Interviewer: What surface does this nanobody cover on its target, an ArsR family transcriptional regulator from Sphingomonadales? Here are the sequences, each numbered sequentially rather than by an antibody scheme.

Target: MIPPLALPIVRRAILDLLEEIGGEHNHDTLTLQLRSLGHRVAARDVAEQLLWLGGAGLVHAEALGPYTVARVLADGRDVATGQLTVEGVSRHRTGD

Starting nanobody: EVQLVESGGGLVQAGGSLRLSCVASGITLRNDLLAWYRQPPGNERDWVATIEDGKTYYADSVKGRFTVSRDNAKNTLYLQMNSLEPEDTATYYCWDTNNRIWGQGTLVTVSS

Folding the sequences together gives this model.
């Protein structure tokens, strides 16, 4: 389980990856990338956060069998690039 | 100074094979989570394969036909592509998750 205080940070990391890479991603590949970047997340937690981001209108998320897939939407790209702020997604910046 | 450079793309007939290389300079690929993505003409980038350490992962569409590997001594990521199909036609990109860097891409065209 992702601790509640870490959820906004994990959501930010997901949007950053989706914006940088583009296209459709499944939760398993995102989990590998998040772990490699130092996040302590399980695949089921990442799938849940993709659905949360979908409910927030930042991604299009869809369950396809055992996988949750997502693609970033315009609002999600604006959050990733700092043009929009959404409650529940961290704005943790490395310098701005 | 820091870059990933793909090579090995080209024109091949369906059923054929190609081996792509991605050579890194200015960074070390060891211990990084590395991936291949491809972008078919007029479409978005699709995930193909990922390698971290010795563990490999593949999109369903390429399982059993493609093999990702890494040679740390040569600082190079490889993609062996067998039993190629016209649907594999795309520009193939290597991606280093930890450094957030792309290669320039190499075009693979599979003709019937």

Designer: It covers a mostly helical patch, including the target's Glu20, Ile21, Thr29, Leu32, Gln33 and Ser36. All structures and binding changes here are a computer model's predictions, not measurements. Each trial mutates the nanobody and is compared with the baseline, the best design so far.

Interviewer: What does Tyr57Arg do in CDR2?

Designer: Computed binding goes down sharply. Tyr57 rests against the target's Leu32, whereas the arginine variant has no reliable docking. A charged tip probably suits that greasy neighbour poorly.

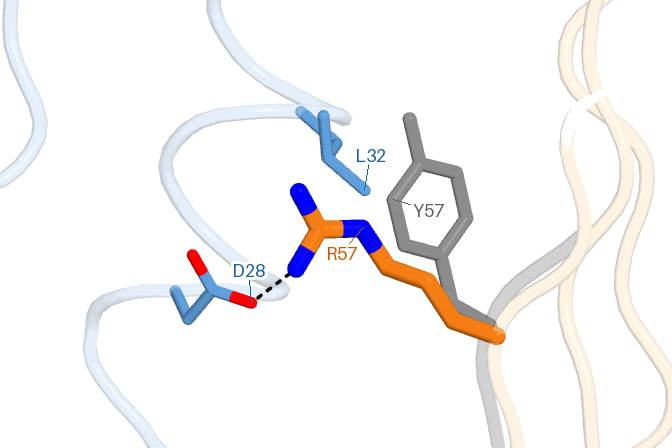
Tyr57Arg near the target's Asp28 and Leu32, with the old side chain gray, the new one orange and target residues blue. Here and below, any dashes link polar atoms that lie close in one sampled model; the text counts only contacts that most of the models share.

Interviewer: And Leu33Phe in CDR1, together with Tyr57Val?

Designer: The pair is far inferior by the score. The binder's Leu33 lies against the target's Leu32, Gln33 and Ser36, and the variant cannot be placed with confidence. Phenylalanine may crowd that spot, or valine may fall short of Leu32.

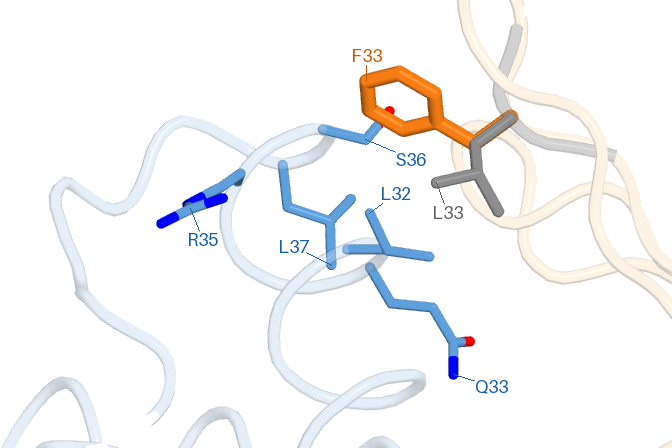
Leu33Phe overlaid on the baseline pose, near the target's Leu32, Gln33 and Ser36.

Interviewer: What about Glu52Arg in CDR2 with Thr97His in CDR3?

Designer: Computed binding drops steeply. Glu52 grazes the target's Ser36, and Thr97 sits against its Gln33 and Leu37. With a reversed charge and a bulkier ring, no dependable pose emerges, and I cannot separate their effects.

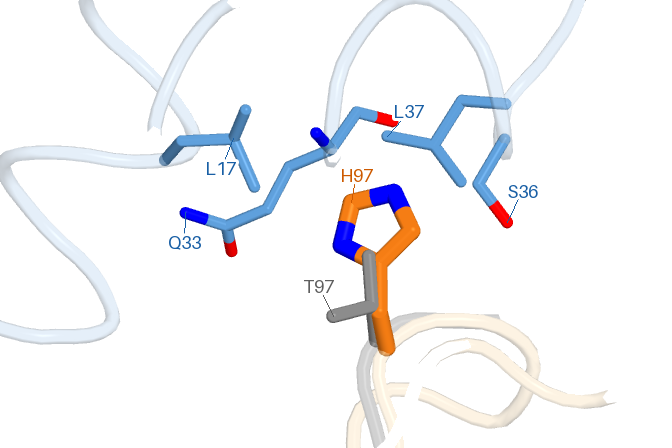
Thr97His overlaid on the baseline pose, near the target's Gln33, Ser36 and Leu37.

Interviewer: How does Thr50Pro fare?

Designer: It is much inferior by the score. Thr50, in CDR2, only brushes the target's Leu32, so that contact hardly explains why the docking becomes uncertain. Proline lacks a backbone amide hydrogen and may distort the binder locally.

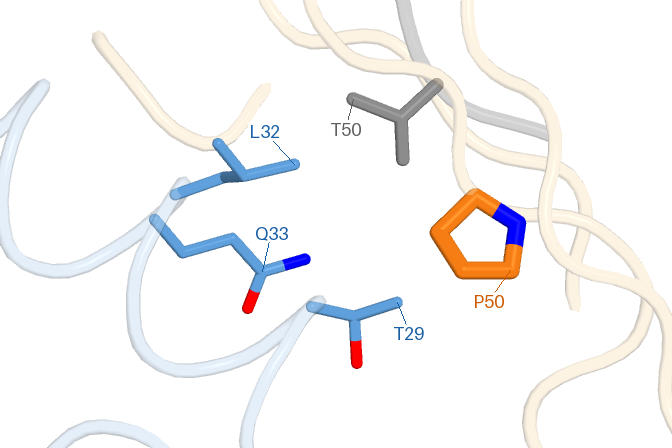
Thr50Pro near the target's Thr29, Leu32 and Gln33.

Interviewer: What happens with Leu33Glu plus Asn98His?

Designer: Computed binding falls a long way, leaving no trustworthy pose. The binder's nonpolar Leu33 becomes charged, while CDR3 gives up Asn98, which hydrogen-bonds to the backbone and side chain of the target's Ser36. Either could be responsible.

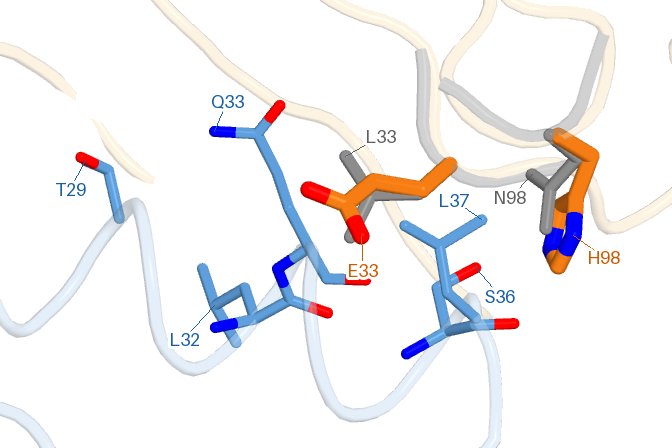
Leu33Glu and Asn98His overlaid on the baseline pose, near the target's Leu32, Gln33 and Ser36.

Interviewer: And Thr97Asn?

Designer: Computed binding goes up, making this the baseline. Threonine merely leans on the target's Gln33 and Leu37, while asparagine hydrogen-bonds to Gln33's backbone and side chain. Its amide can both donate and accept, which likely suits glutamine. Elsewhere, the binder's Tyr37 gains a hydrogen bond to Gln33 as Trp95 loses its own, and Trp102 bonds to the backbone of the target's Glu20.

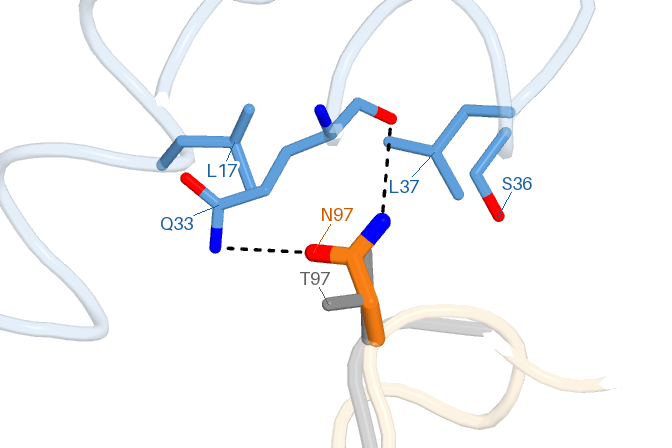
Thr97Asn near the target's Gln33, Ser36 and Leu37.

Interviewer: What does Leu33Arg do?

Designer: By the score, it is greatly inferior. Leucine's fit against the target's Leu32, Gln33 and Ser36 gives way to an unresolved pose. A long, charged chain is probably hard to bury there.

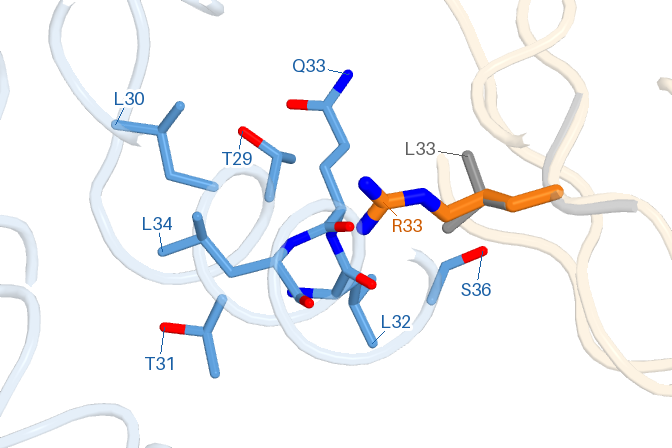
Leu33Arg overlaid on the baseline pose, near the target's Leu32, Gln33 and Ser36.

Interviewer: How about Asp32Asn with Tyr57Leu?

Designer: The pair is superior by the score, and both are carried forward. The binder's position 32, in CDR1, makes no lasting target contact before or after. Leu57 meets the target's Leu32, as tyrosine does. Leucine may fit more neatly, or removing the charge may help, but the contacts do not settle it.

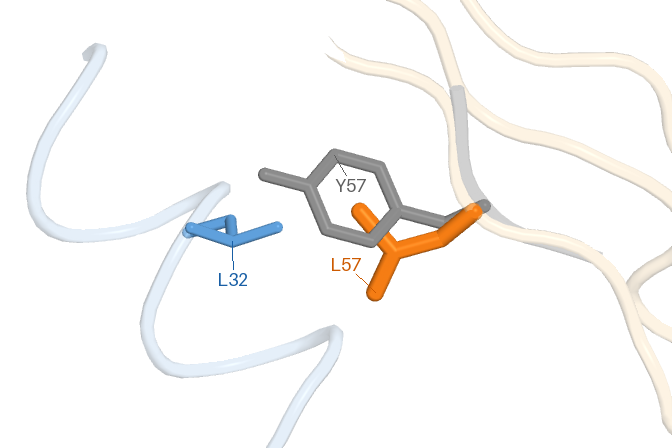
Tyr57Leu beside the target's Leu32.

Interviewer: And Glu52Gln?

Designer: Computed binding is essentially unchanged, so Glu52 stays. Both side chains just skim the target's Ser36, suggesting the negative charge matters little.

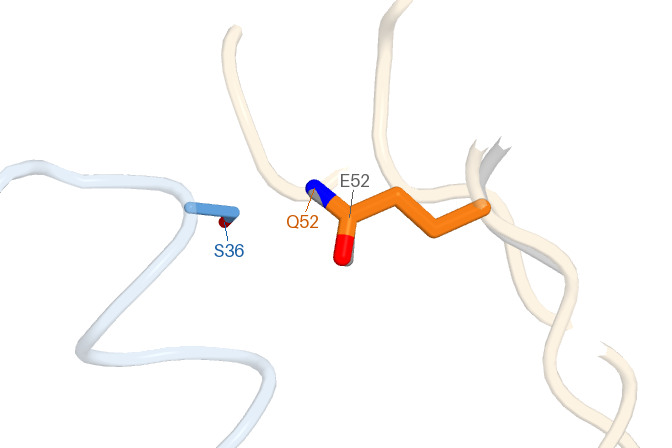
Glu52Gln beside the target's Ser36.

Interviewer: What comes of Lys55Ser with Asn97Ser?

Designer: Computed binding goes down heavily, with no credible docking. Lys55, in CDR2, has no persistent target contact, whereas Asn97 now hydrogen-bonds to the target's Ser36 as well as Gln33. I suspect the loss of Asn97, though this pair cannot establish that.

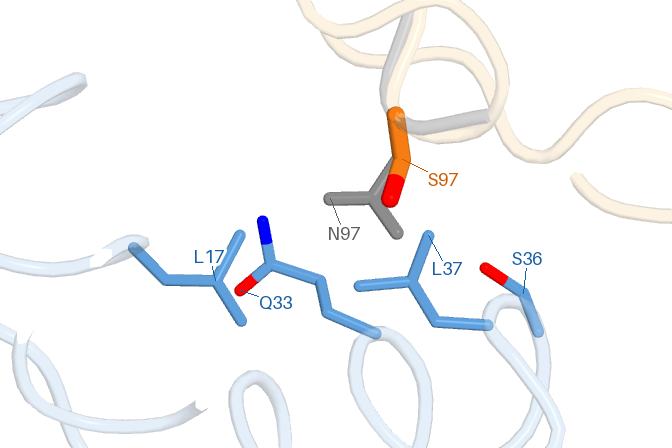
Asn97Ser overlaid on the baseline pose, near the target's Gln33 and Ser36.

Interviewer: What about Glu52Tyr?

Designer: Up goes computed binding, and Tyr52 joins the baseline. Where glutamate grazes the target's Ser36, tyrosine lies across Leu32, Arg35 and Ser36, so its broad ring plausibly covers more of the helix. The binder's Leu57 also reaches the target's Thr29, although Glu44 loses touch with the target's Gly23, and Arg100 with its Leu37.

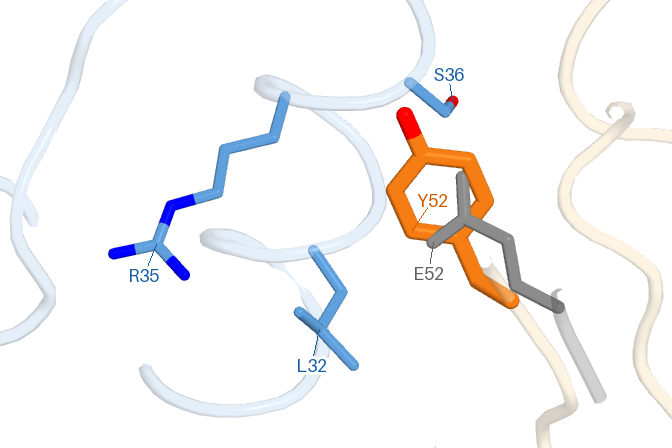
Glu52Tyr near the target's Leu32, Arg35 and Ser36.

Interviewer: And Tyr52Val?

Designer: It is inferior by the score. Valine gives up the ring's coverage and scarcely reaches the target's Leu32. The binder's Leu57 leaves the target's Thr29, while Tyr37 picks up the target's His25. Being nonpolar seems insufficient without reach.

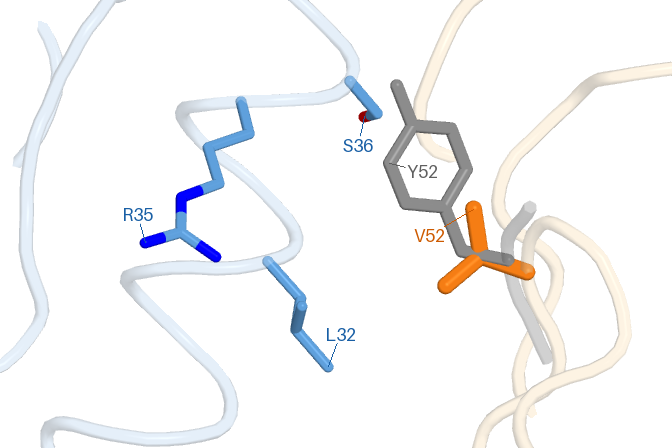
Tyr52Val near the target's Leu32, Arg35 and Ser36.

Interviewer: What does the reversion Asn97Thr do?

Designer: Computed binding goes down markedly. Threonine returns to resting on the target's Gln33 and Leu37, without asparagine's hydrogen bonds to Gln33 and Ser36. The binder's Arg100 also loses the target's Leu17. This supports the amide's importance.

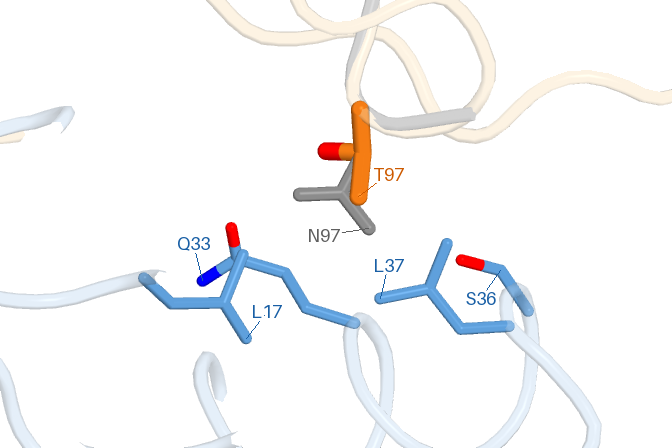
Asn97Thr near the target's Gln33, Ser36 and Leu37.

Interviewer: And Asn97Ser by itself?

Designer: That is far inferior by the score, and its pose is uncertain. Serine's short hydroxyl probably cannot reproduce the bonds to the target's Gln33 and Ser36. So this mutation is damaging even without Lys55Ser.

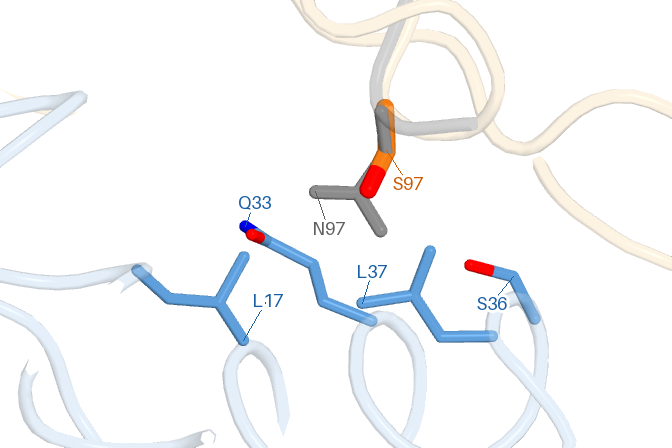
Asn97Ser near the target's Leu17, Gln33, Ser36 and Leu37.

Interviewer: How does Leu33Ile with Lys55Arg turn out?

Designer: Computed binding falls sharply, though both swaps are conservative. In the baseline, Leu33 fits against the target's Leu32, Gln33 and Ser36, and Lys55 now brushes that Leu32. The variant has no convincing placement. Isoleucine's branching near the backbone may spoil the fit, but arginine could also contribute.

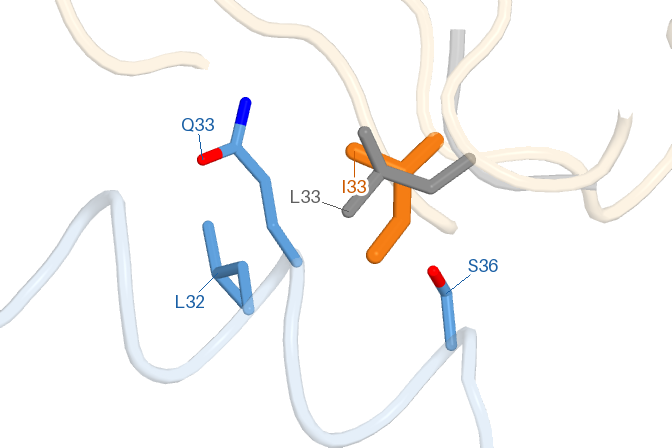
Leu33Ile near the target's Leu32, Gln33 and Ser36.

Interviewer: What about Arg100Phe in CDR3?

Designer: The score rates it much inferior. Arginine lies against the target's Leu17 and forms a salt bridge with its Glu20. Phenylalanine touches both but cannot pair with the charge. The pose shifts, costing the binder's Asn97 and Asn98 their hydrogen bonds to the target's Ser36, and Leu57 its contact with the target's Thr29. The salt bridge may help hold the orientation.

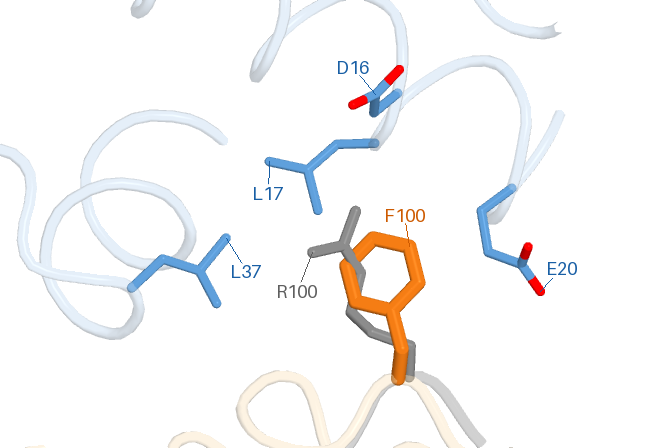
Arg100Phe near the target's Asp16, Leu17, Glu20 and Leu37.

Interviewer: And Asn98Val?

Designer: Computed binding holds about level, so Asn98 remains. Valine trades a hydrogen bond to the backbone of the target's Ser36 for light contact with Ser36 and Leu37. That bond appears dispensable here.

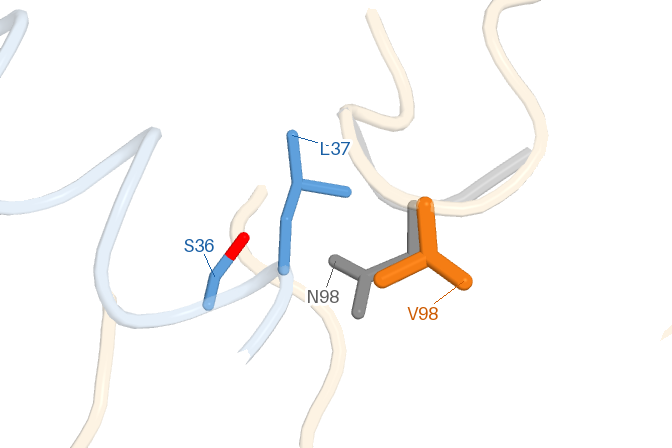
Asn98Val near the target's Ser36 and Leu37.

Interviewer: Which design is best overall?

Designer: The one carrying Asp32Asn, Glu52Tyr, Tyr57Leu and Thr97Asn. It is far superior to the start by the score, with a confidently predicted interface.

Final nanobody: EVQLVESGGGLVQAGGSLRLSCVASGITLRNNLLAWYRQPPGNERDWVATIYDGKTLYADSVKGRFTVSRDNAKNTLYLQMNSLEPEDTATYYCWDNNNRIWGQGTLVTVSS

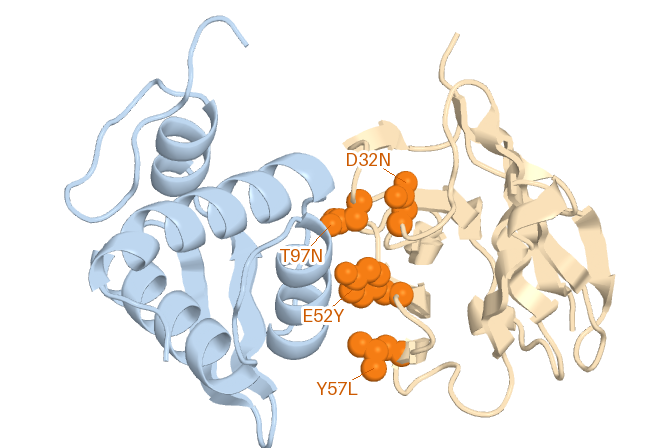
The whole final complex, with the target pale blue, the binder pale orange and side chains that differ from the start as orange spheres.

Interviewer: So what does this target want from a binder?

Designer: The predictions favor nonpolar cover around the target's Leu32, from leucines at binder positions 33 and 57 and a broad ring at 52. They favor asparagine at 97, hydrogen-bonding to the target's Gln33 and Ser36, and arginine at 100, pairing with its Glu20. Position 98 looks more forgiving.

The framework contributes too, though no trial varies it. The binder's Tyr37 and Trp102 join CDR3's Trp95 against the target's Ile21, Trp47 rests on its Thr29, and Glu44 forms a salt bridge with its Arg71.

The predictions argue against arginine at binder positions 33 or 57, proline at 50, valine at 52, serine or threonine at 97, and phenylalanine at 100.